# A minibinder against a Lachnospiraceae DUF6673 protein

The target is a DUF6673 domain-containing protein from Lachnospiraceae, and the binder is a helical miniprotein of 72 residues.

Target sequence: MSQYVLHGIDDVEVEVEIDMADYDFQVKYEKAFEQMQEEEKALQKTGKNSEITKGYCEMFNHLLDNILGEGVSEKLFGGKYNTLTTDRVYGEFLEICSTQVKSNNAERTKIVSKYRPNRAQRRAKK

Starting binder sequence: SQEEEDAKFLVSLLFRLAKLLYEIFGDEAENMIRRAEDIVNDDSISPKEKVSRLMRALVKDLTAILRWELNQ

This is the structural model for those sequences.
Amino acid sequence: MSQYVLHGIDDVEVEVEIDMADYDFQVKYEKAFEQMQEEEKALQKTGKNSEITKGYCEMFNHLLDNILGEGVSEKLFGGKYNTLTTDRVYGEFLEICSTQVKSNNAERTKIVSKYRPNRAQRRAKK
Amino acid sequence: SQEEEDAKFLVSLLFRLAKLLYEIFGDEAENMIRRAEDIVNDDSISPKEKVSRLMRALVKDLTAILRWELNQ
Repeated sequence: MSQYVLHGIDDVEVEVEIDMADYDFQVKYEKAFEQMQEEEKALQKTGKNSEITKGYCEMFNHLLDNILGEGVSEKLFGGKYNTLTTDRVYGEFLEICSTQVKSNNAERTKIVSKYRPNRAQRRAKK
Repeated sequence: SQEEEDAKFLVSLLFRLAKLLYEIFGDEAENMIRRAEDIVNDDSISPKEKVSRLMRALVKDLTAILRWELNQ
């Protein structure tokens, strides 16, 4: 199952779908990072610290919405802009992605070994 | 200047994010955090250039880590 829970402000829980093996998800992931690169350039021109805080949070809100679905960041943050909250939620998201990729790779290795046994399977026997 | 101070603030935000990512990925992200430290500590680079390099490095290295793990 690719359903996960992200924990937003005020202990809000948001169910999201994360599937790093899915083509459509991978495309959203890649496009979201490309957009973030462009938004970063605009953010360098921002003036006051409060405007930078808002722009920083918006950049990651757009990333999350583009990957996980429209409205996800609004549910997570309640329309508030706090850089520490943004960092925590984004870190939680990336940790799920990283853990899933590692789990998928381990499963792929088992499938290949089962279907076509080889020297690697014999060496990894424990 | 205001532009310089804004860039310094953004540098600190991006570096904090880099440290968080290093805590998540561990040894797989060691080159990422070392590169981020080198950028932040390089007095020959303007704050605006530091922002550009940090963002590019974080996006590139993170994408590469996840992409490589997906394909292995």

The site is mostly helical. It combines nonpolar target residues, including Phe33, Ile52, Phe60 and Leu94, with the rings of Tyr29, Tyr56 and Tyr90 and charged groups such as Asp87. The binder meets it mainly through helices 1 and 3. Every structure and binding outcome described here is computed rather than measured.

Each trial makes a mutation in the reference, the best design so far, which is initially the starting binder.

## Trial 1: L13Y

Binder Leu13, in helix 1, rests against target Tyr56 and Thr83. The predicted verdict on L13Y is an impaired binder. The variant cannot be placed reliably on the target, so its contacts are unknown. Tyrosine may be too bulky or too polar for this space.

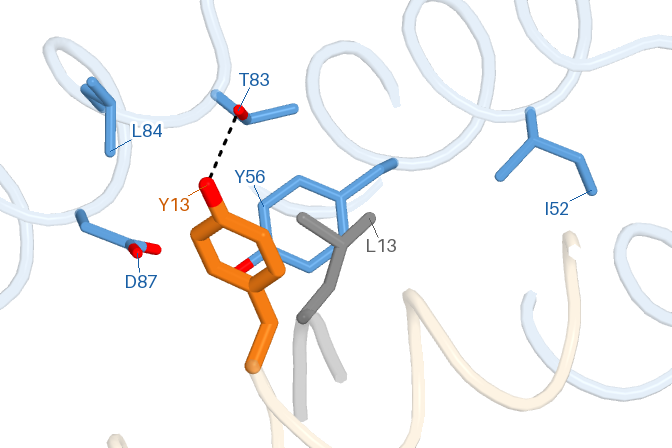
L13Y, with the old side chain in gray, the new one in orange, and target residues including Tyr56 and Thr83 in blue. Throughout, dashed lines are the polar contacts of just the one model drawn; the text goes by what most predictions agree on, which may be fewer bonds.

## Trial 2: V59W

Binder Val59, in helix 3, contacts target Phe33 and Gln37. With V59W, the modelled complex seems about as tightly bound as the reference. Tryptophan also reaches target Met36, but helix 1 loses contacts with target Leu94, Glu95 and Ser98. Gains and losses may cancel, and valine stays.

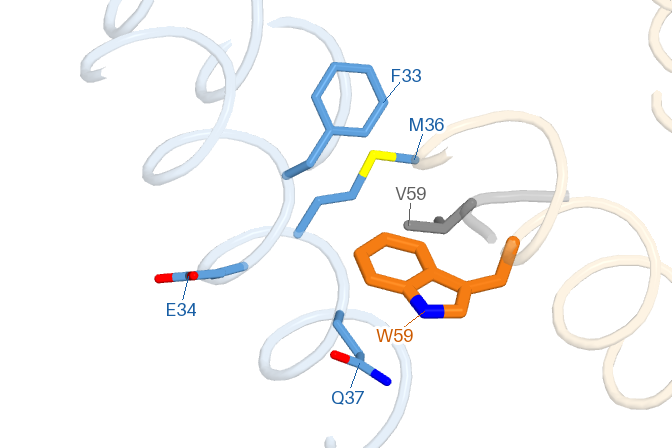
V59W beside target Phe33, Met36 and Gln37.

## Trial 3: K48L

Binder Lys48, in helix 3, only grazes target Gln44. Predicted binding by the K48L variant resembles that of the reference. Leucine makes fuller contact with Gln44, but a nonpolar group against a polar loop residue probably earns little. The mutation is not kept.

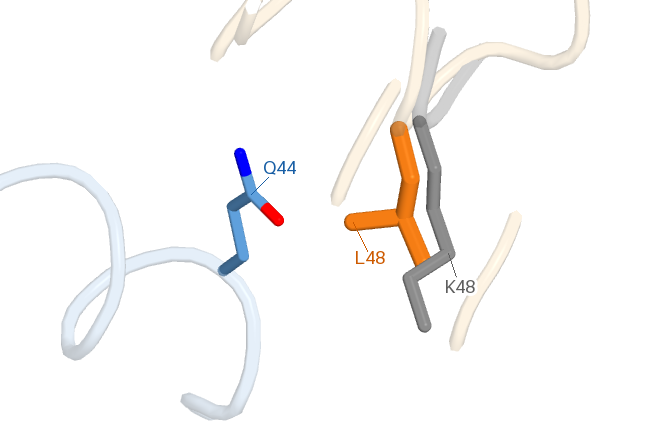
K48L beside target Gln44.

## Trial 4: Q2N

Binder Gln2, at the start of helix 1, brushes target Gly47 and Lys48. The computed outcome of Q2N is a complex of essentially unchanged stability. The shorter amide retains a glancing contact with Gly47, suggesting a position too peripheral to matter much. Glutamine remains.

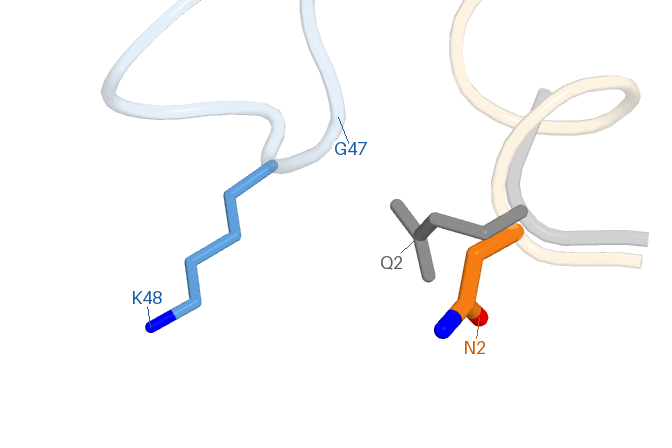
Q2N with target Gly47 and Lys48.

## Trial 5: L66R

Binder Leu66, in helix 3, lies against target Met20 and Tyr29. Following L66R, the binder is expected to hold the target about as tightly as the reference does. Arginine gives up those contacts and forms a salt bridge with target Glu30, which may compensate for the lost packing. Leucine is retained.

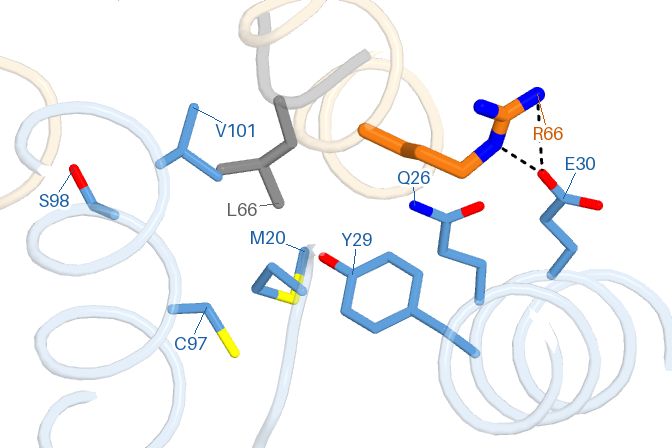
L66R among target Met20, Tyr29 and Glu30.

## Trial 6: L17W

Binder Leu17, in helix 1, meets the rings of target Phe60 and Tyr90. Relative to the reference, L17W keeps predicted affinity near baseline. Tryptophan preserves both contacts and adds a hydrogen bond to target Tyr56. This aromatic patch seems to accept a larger hydrophobic group without rewarding it, and leucine stays.

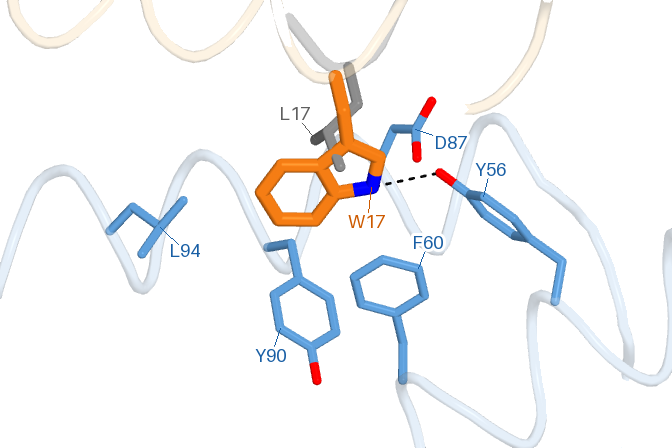
L17W with target Tyr56, Phe60 and Tyr90.

## Trial 7: L13I

Binder Leu13, the helix 1 partner of target Tyr56 and Thr83, becomes its isomer isoleucine. The predicted verdict is an equivalent binder. Isoleucine keeps the Thr83 contact but loses Tyr56, and the binder shifts on the target, exchanging contacts elsewhere. An aliphatic residue of the same size appears easier to accommodate than tyrosine. The reference stands.

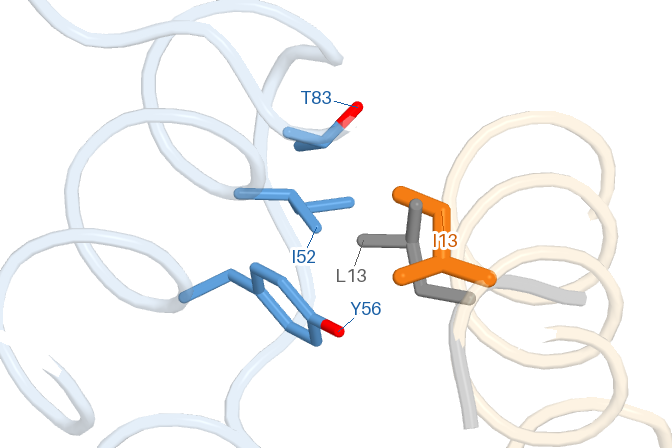
L13I near target Ile52, Tyr56 and Thr83.

## Trial 8: L62A

Binder Leu62, in helix 3, sits against target Phe33 and Leu94. With L62A, the modelled complex seems far more tightly bound, and this variant becomes the reference.

Alanine still touches Phe33, and a backbone hydrogen bond forms with target Tyr29. In helix 1, binder Leu17 gains contact with target Asp87, and binder Phe25 with target Leu94 and Glu95, although binder Leu70 leaves target Gln26. A plausible reading is that leucine crowds the interface, whereas a methyl group lets both helices settle onto the target.

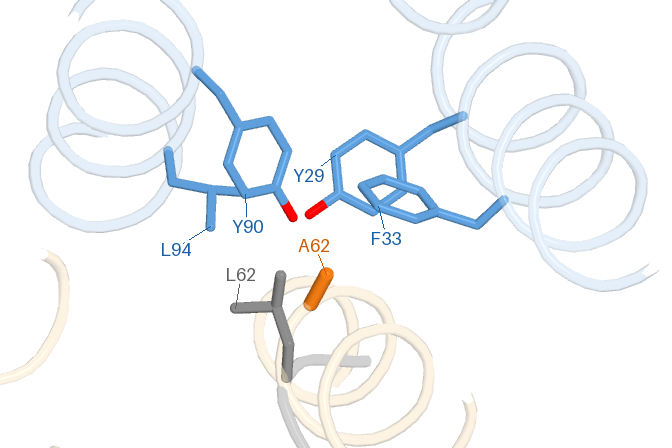
L62A among target Tyr29, Phe33, Tyr90 and Leu94.

## Trial 9: Q2S

In the new reference, binder Gln2 makes only marginal contact with target Gly47. Computed binding by the Q2S variant is similar to that of the reference. Serine finds no lasting partner, again suggesting that this side chain contributes little. The mutation is set aside.

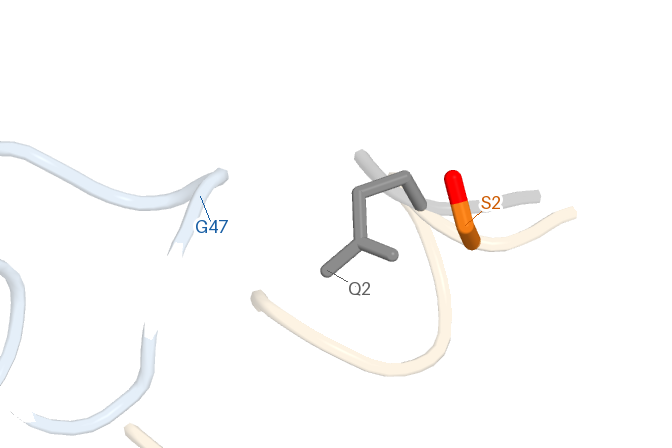
Q2S shown with target Gly47.

## Trial 10: R16G

Binder Arg16, in helix 1, hydrogen-bonds to target Thr83, leans on Leu84 and forms a salt bridge with Asp87. R16G leaves the predicted stability of the complex about the same. Glycine retains only a faint contact with Asp87, so the contacts do not explain the result. Perhaps arginine's polar interactions only just repay the cost of displacing water. Arginine stays.

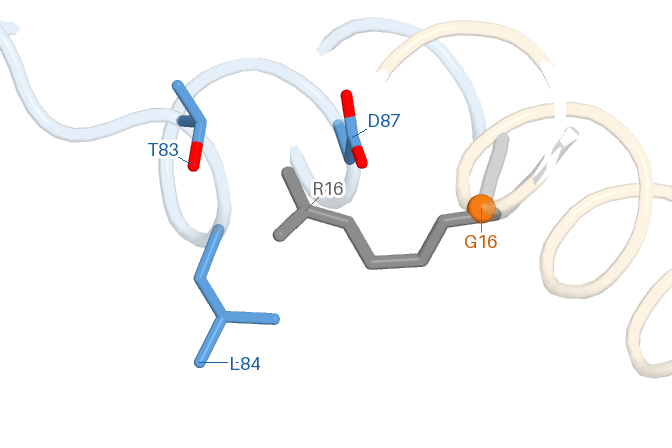
R16G with target Thr83, Leu84 and Asp87.

## Trial 11: V59T

Binder Val59 faces target Phe33 and Gln37 from helix 3. Following V59T, the design is expected to bind about as tightly as the reference. Threonine keeps both partners, probably because it shares valine's branched shape and this partly polar spot tolerates a hydroxyl. It is not carried forward.

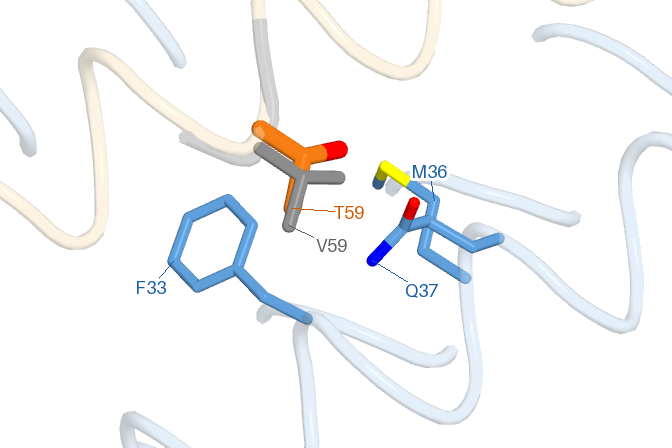
V59T beside target Phe33, Met36 and Gln37.

## Trial 12: L66F

Binder Leu66 now contacts target Met20, Gln26, Tyr29 and Glu30. With the reference as baseline, L66F holds computed affinity roughly level. Phenylalanine keeps only Met20 and Gln26, but its broad nonpolar face may make up the difference. Leucine remains.

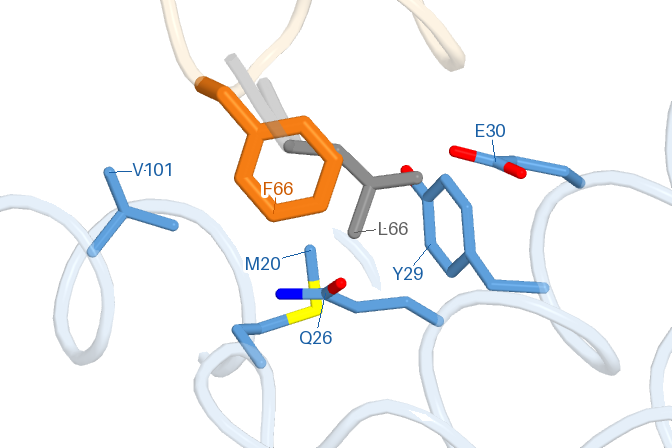
L66F with target Met20, Gln26, Tyr29 and Glu30.

## Trial 13: W68G

Binder Trp68, in the loop after helix 3, rests on target Val101. The prediction for W68G is an equivalent binder. Glycine scarcely reaches Val101, while helix 3 gains contacts with target Phe33, Gln44 and Leu94. Either the indole contributes little or these gains offset its removal. The reference is unchanged.

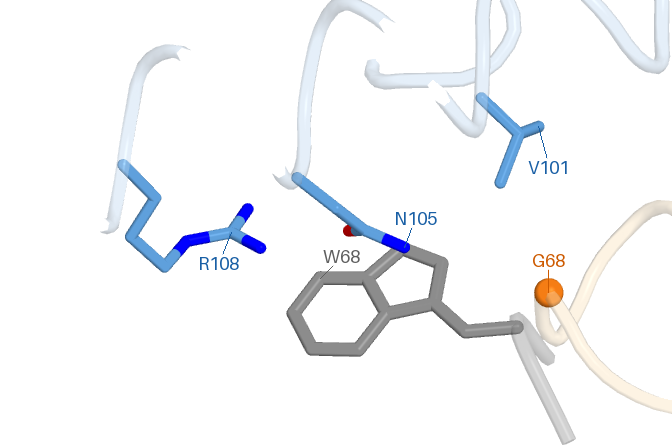
W68G near target Val101, Asn105 and Arg108.

## Trial 14: E28I

Binder Glu28, in helix 2, forms a salt bridge with target Lys102. With E28I, the modelled complex seems more loosely bound than the reference. Isoleucine has no persistent contact with the target and cannot complement the lysine's charge, so the lost ion pair is the likely cause.

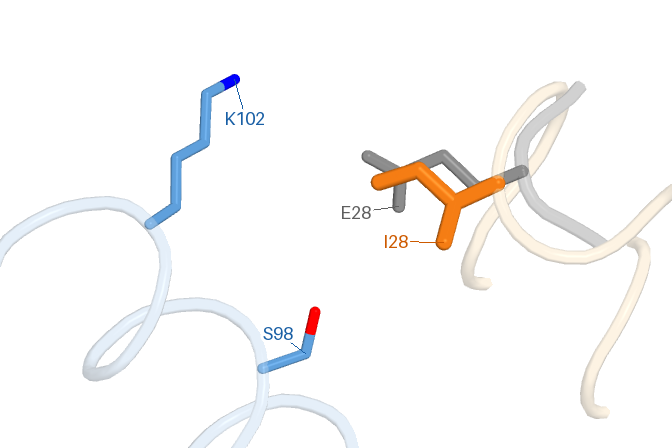
E28I with target Ser98 and Lys102.

## Trial 15: L17K

Binder Leu17 lies among target Phe60, Asp87 and Tyr90. Predicted binding by the L17K variant trails far behind that of the reference. Yet lysine still meets both rings, hydrogen-bonds to target Tyr56 and forms a salt bridge with Asp87. Since leucine and tryptophan both fit here, charge is a likelier problem than size. Stripping water from an ammonium group in aromatic surroundings can cost more than its new bonds return.

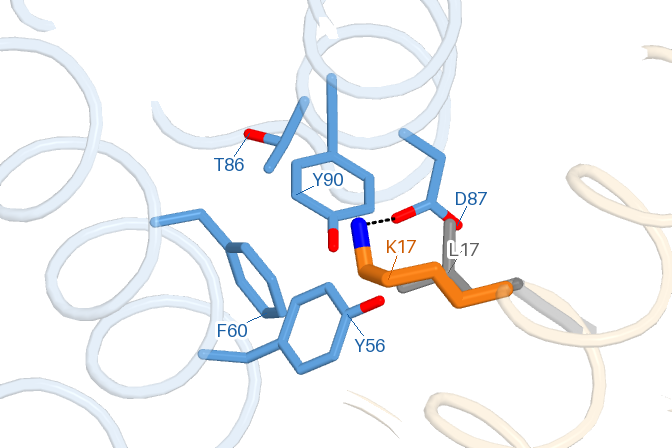
L17K among target Tyr56, Phe60, Asp87 and Tyr90.

## Trial 16: A62Q

Binder Ala62 touches target Phe33 and has a backbone hydrogen bond with Tyr29. A62Q is predicted to destabilize the complex greatly. Glutamine keeps both interactions and reaches target Leu94, as leucine does at this position, while binder Ile65 loses target Ser98. Both longer residues, one polar and one nonpolar, fare much worse than alanine, which points to limited room.

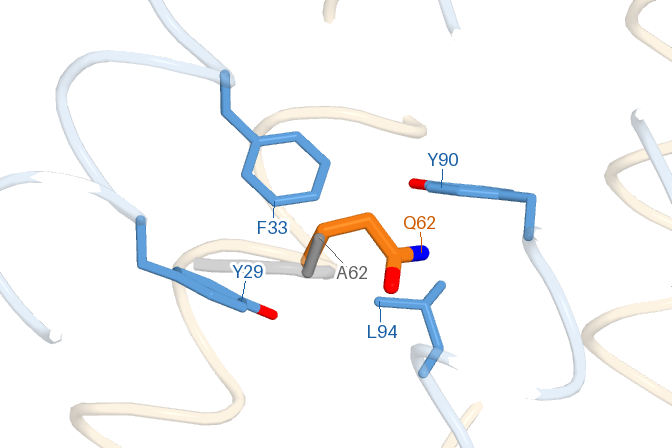
A62Q with target Tyr29, Phe33 and Leu94.

## Trial 17: F25Y

Binder Phe25, at the end of helix 1, lies across target Leu94, Glu95 and Ser98. Following F25Y, the design is expected to bind less tightly than the reference. Tyrosine retains only Leu94. Its hydroxyl, which needs water or a hydrogen-bond partner, may keep the ring from seating fully against the target helix.

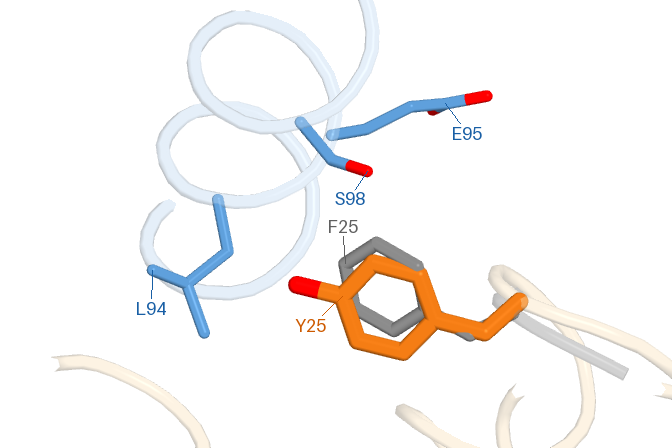
F25Y beside target Leu94, Glu95 and Ser98.

## Trial 18: L66K

Binder Leu66 spans target Met20, Gln26, Tyr29 and Glu30. Against the reference, L66K lowers predicted affinity. Lysine merely skims target Met20, Glu30 and Val101, and binder Phe25 loses target Glu95, although new contacts appear at the distant target loop. Phenylalanine here preserves some packing, and arginine, tried in the starting binder, pairs with Glu30. Lysine apparently offers neither compensation.

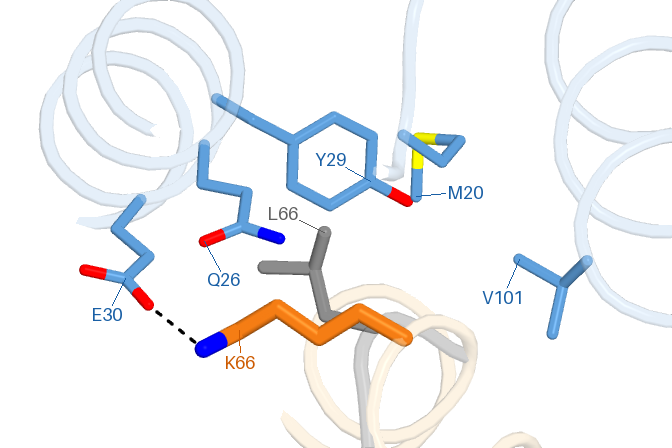
L66K with target Met20, Tyr29, Glu30 and Val101.

## Trial 19: W68D

Binder Trp68, in the C-terminal loop, contacts target Val101. The predicted verdict on W68D is an improved binder, which becomes the reference. Aspartate trades that contact for a salt bridge with target Lys102. Binder Ile65 also gains target Leu94, while binder Leu66 loses target Gln26. Glycine likewise removes the indole and brings Ile65 to Leu94 without a predicted benefit, so the negative charge is the likely source of the gain.

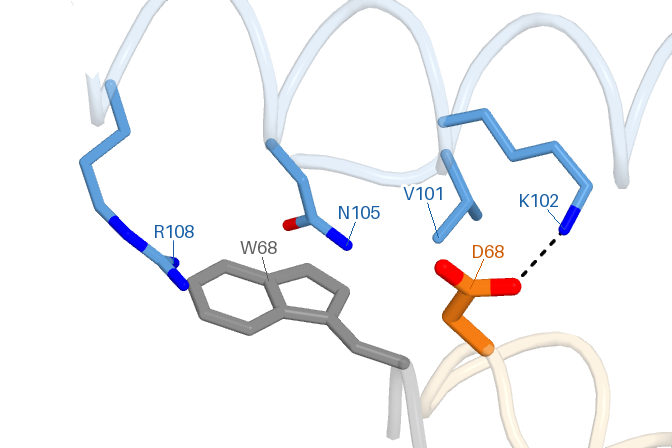
W68D with target Val101, Lys102, Asn105 and Arg108.

## The final design: L62A/W68D

The best design overall carries L62A/W68D and is predicted to bind far better than the starting binder.

Final binder sequence: SQEEEDAKFLVSLLFRLAKLLYEIFGDEAENMIRRAEDIVNDDSISPKEKVSRLMRALVKDATAILRDELNQ

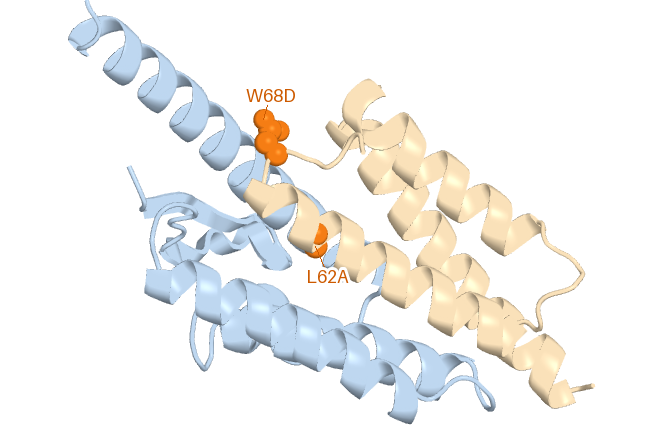
The final complex, with the target in pale blue, the binder in pale orange and the L62A/W68D side chains as orange spheres.

## What this target wants from a binder

The predictions favor a mostly nonpolar face on helices 1 and 3, with a small residue where it meets target Tyr29 and Phe33. Alanine suits binder position 62 far better than leucine or glutamine. Binder position 17 favors an uncharged hydrophobic group against target Phe60 and Tyr90, position 13 a medium aliphatic residue, and position 25 phenylalanine. Binder position 66 accepts leucine or phenylalanine and, at least in the starting design, arginine. Binder Leu10, Met55 and Ile65 also line the modelled interface, but their preferences are untested.

Near target Lys102, the predictions favor acidic residues at binder positions 28 and 68. They are largely indifferent to the mutations tried at binder positions 2, 16, 48 and 59. What they disfavor in the binder is bulk at 62, lysine at 17 or 66, tyrosine at 13 or 25, and loss of the acid at 28.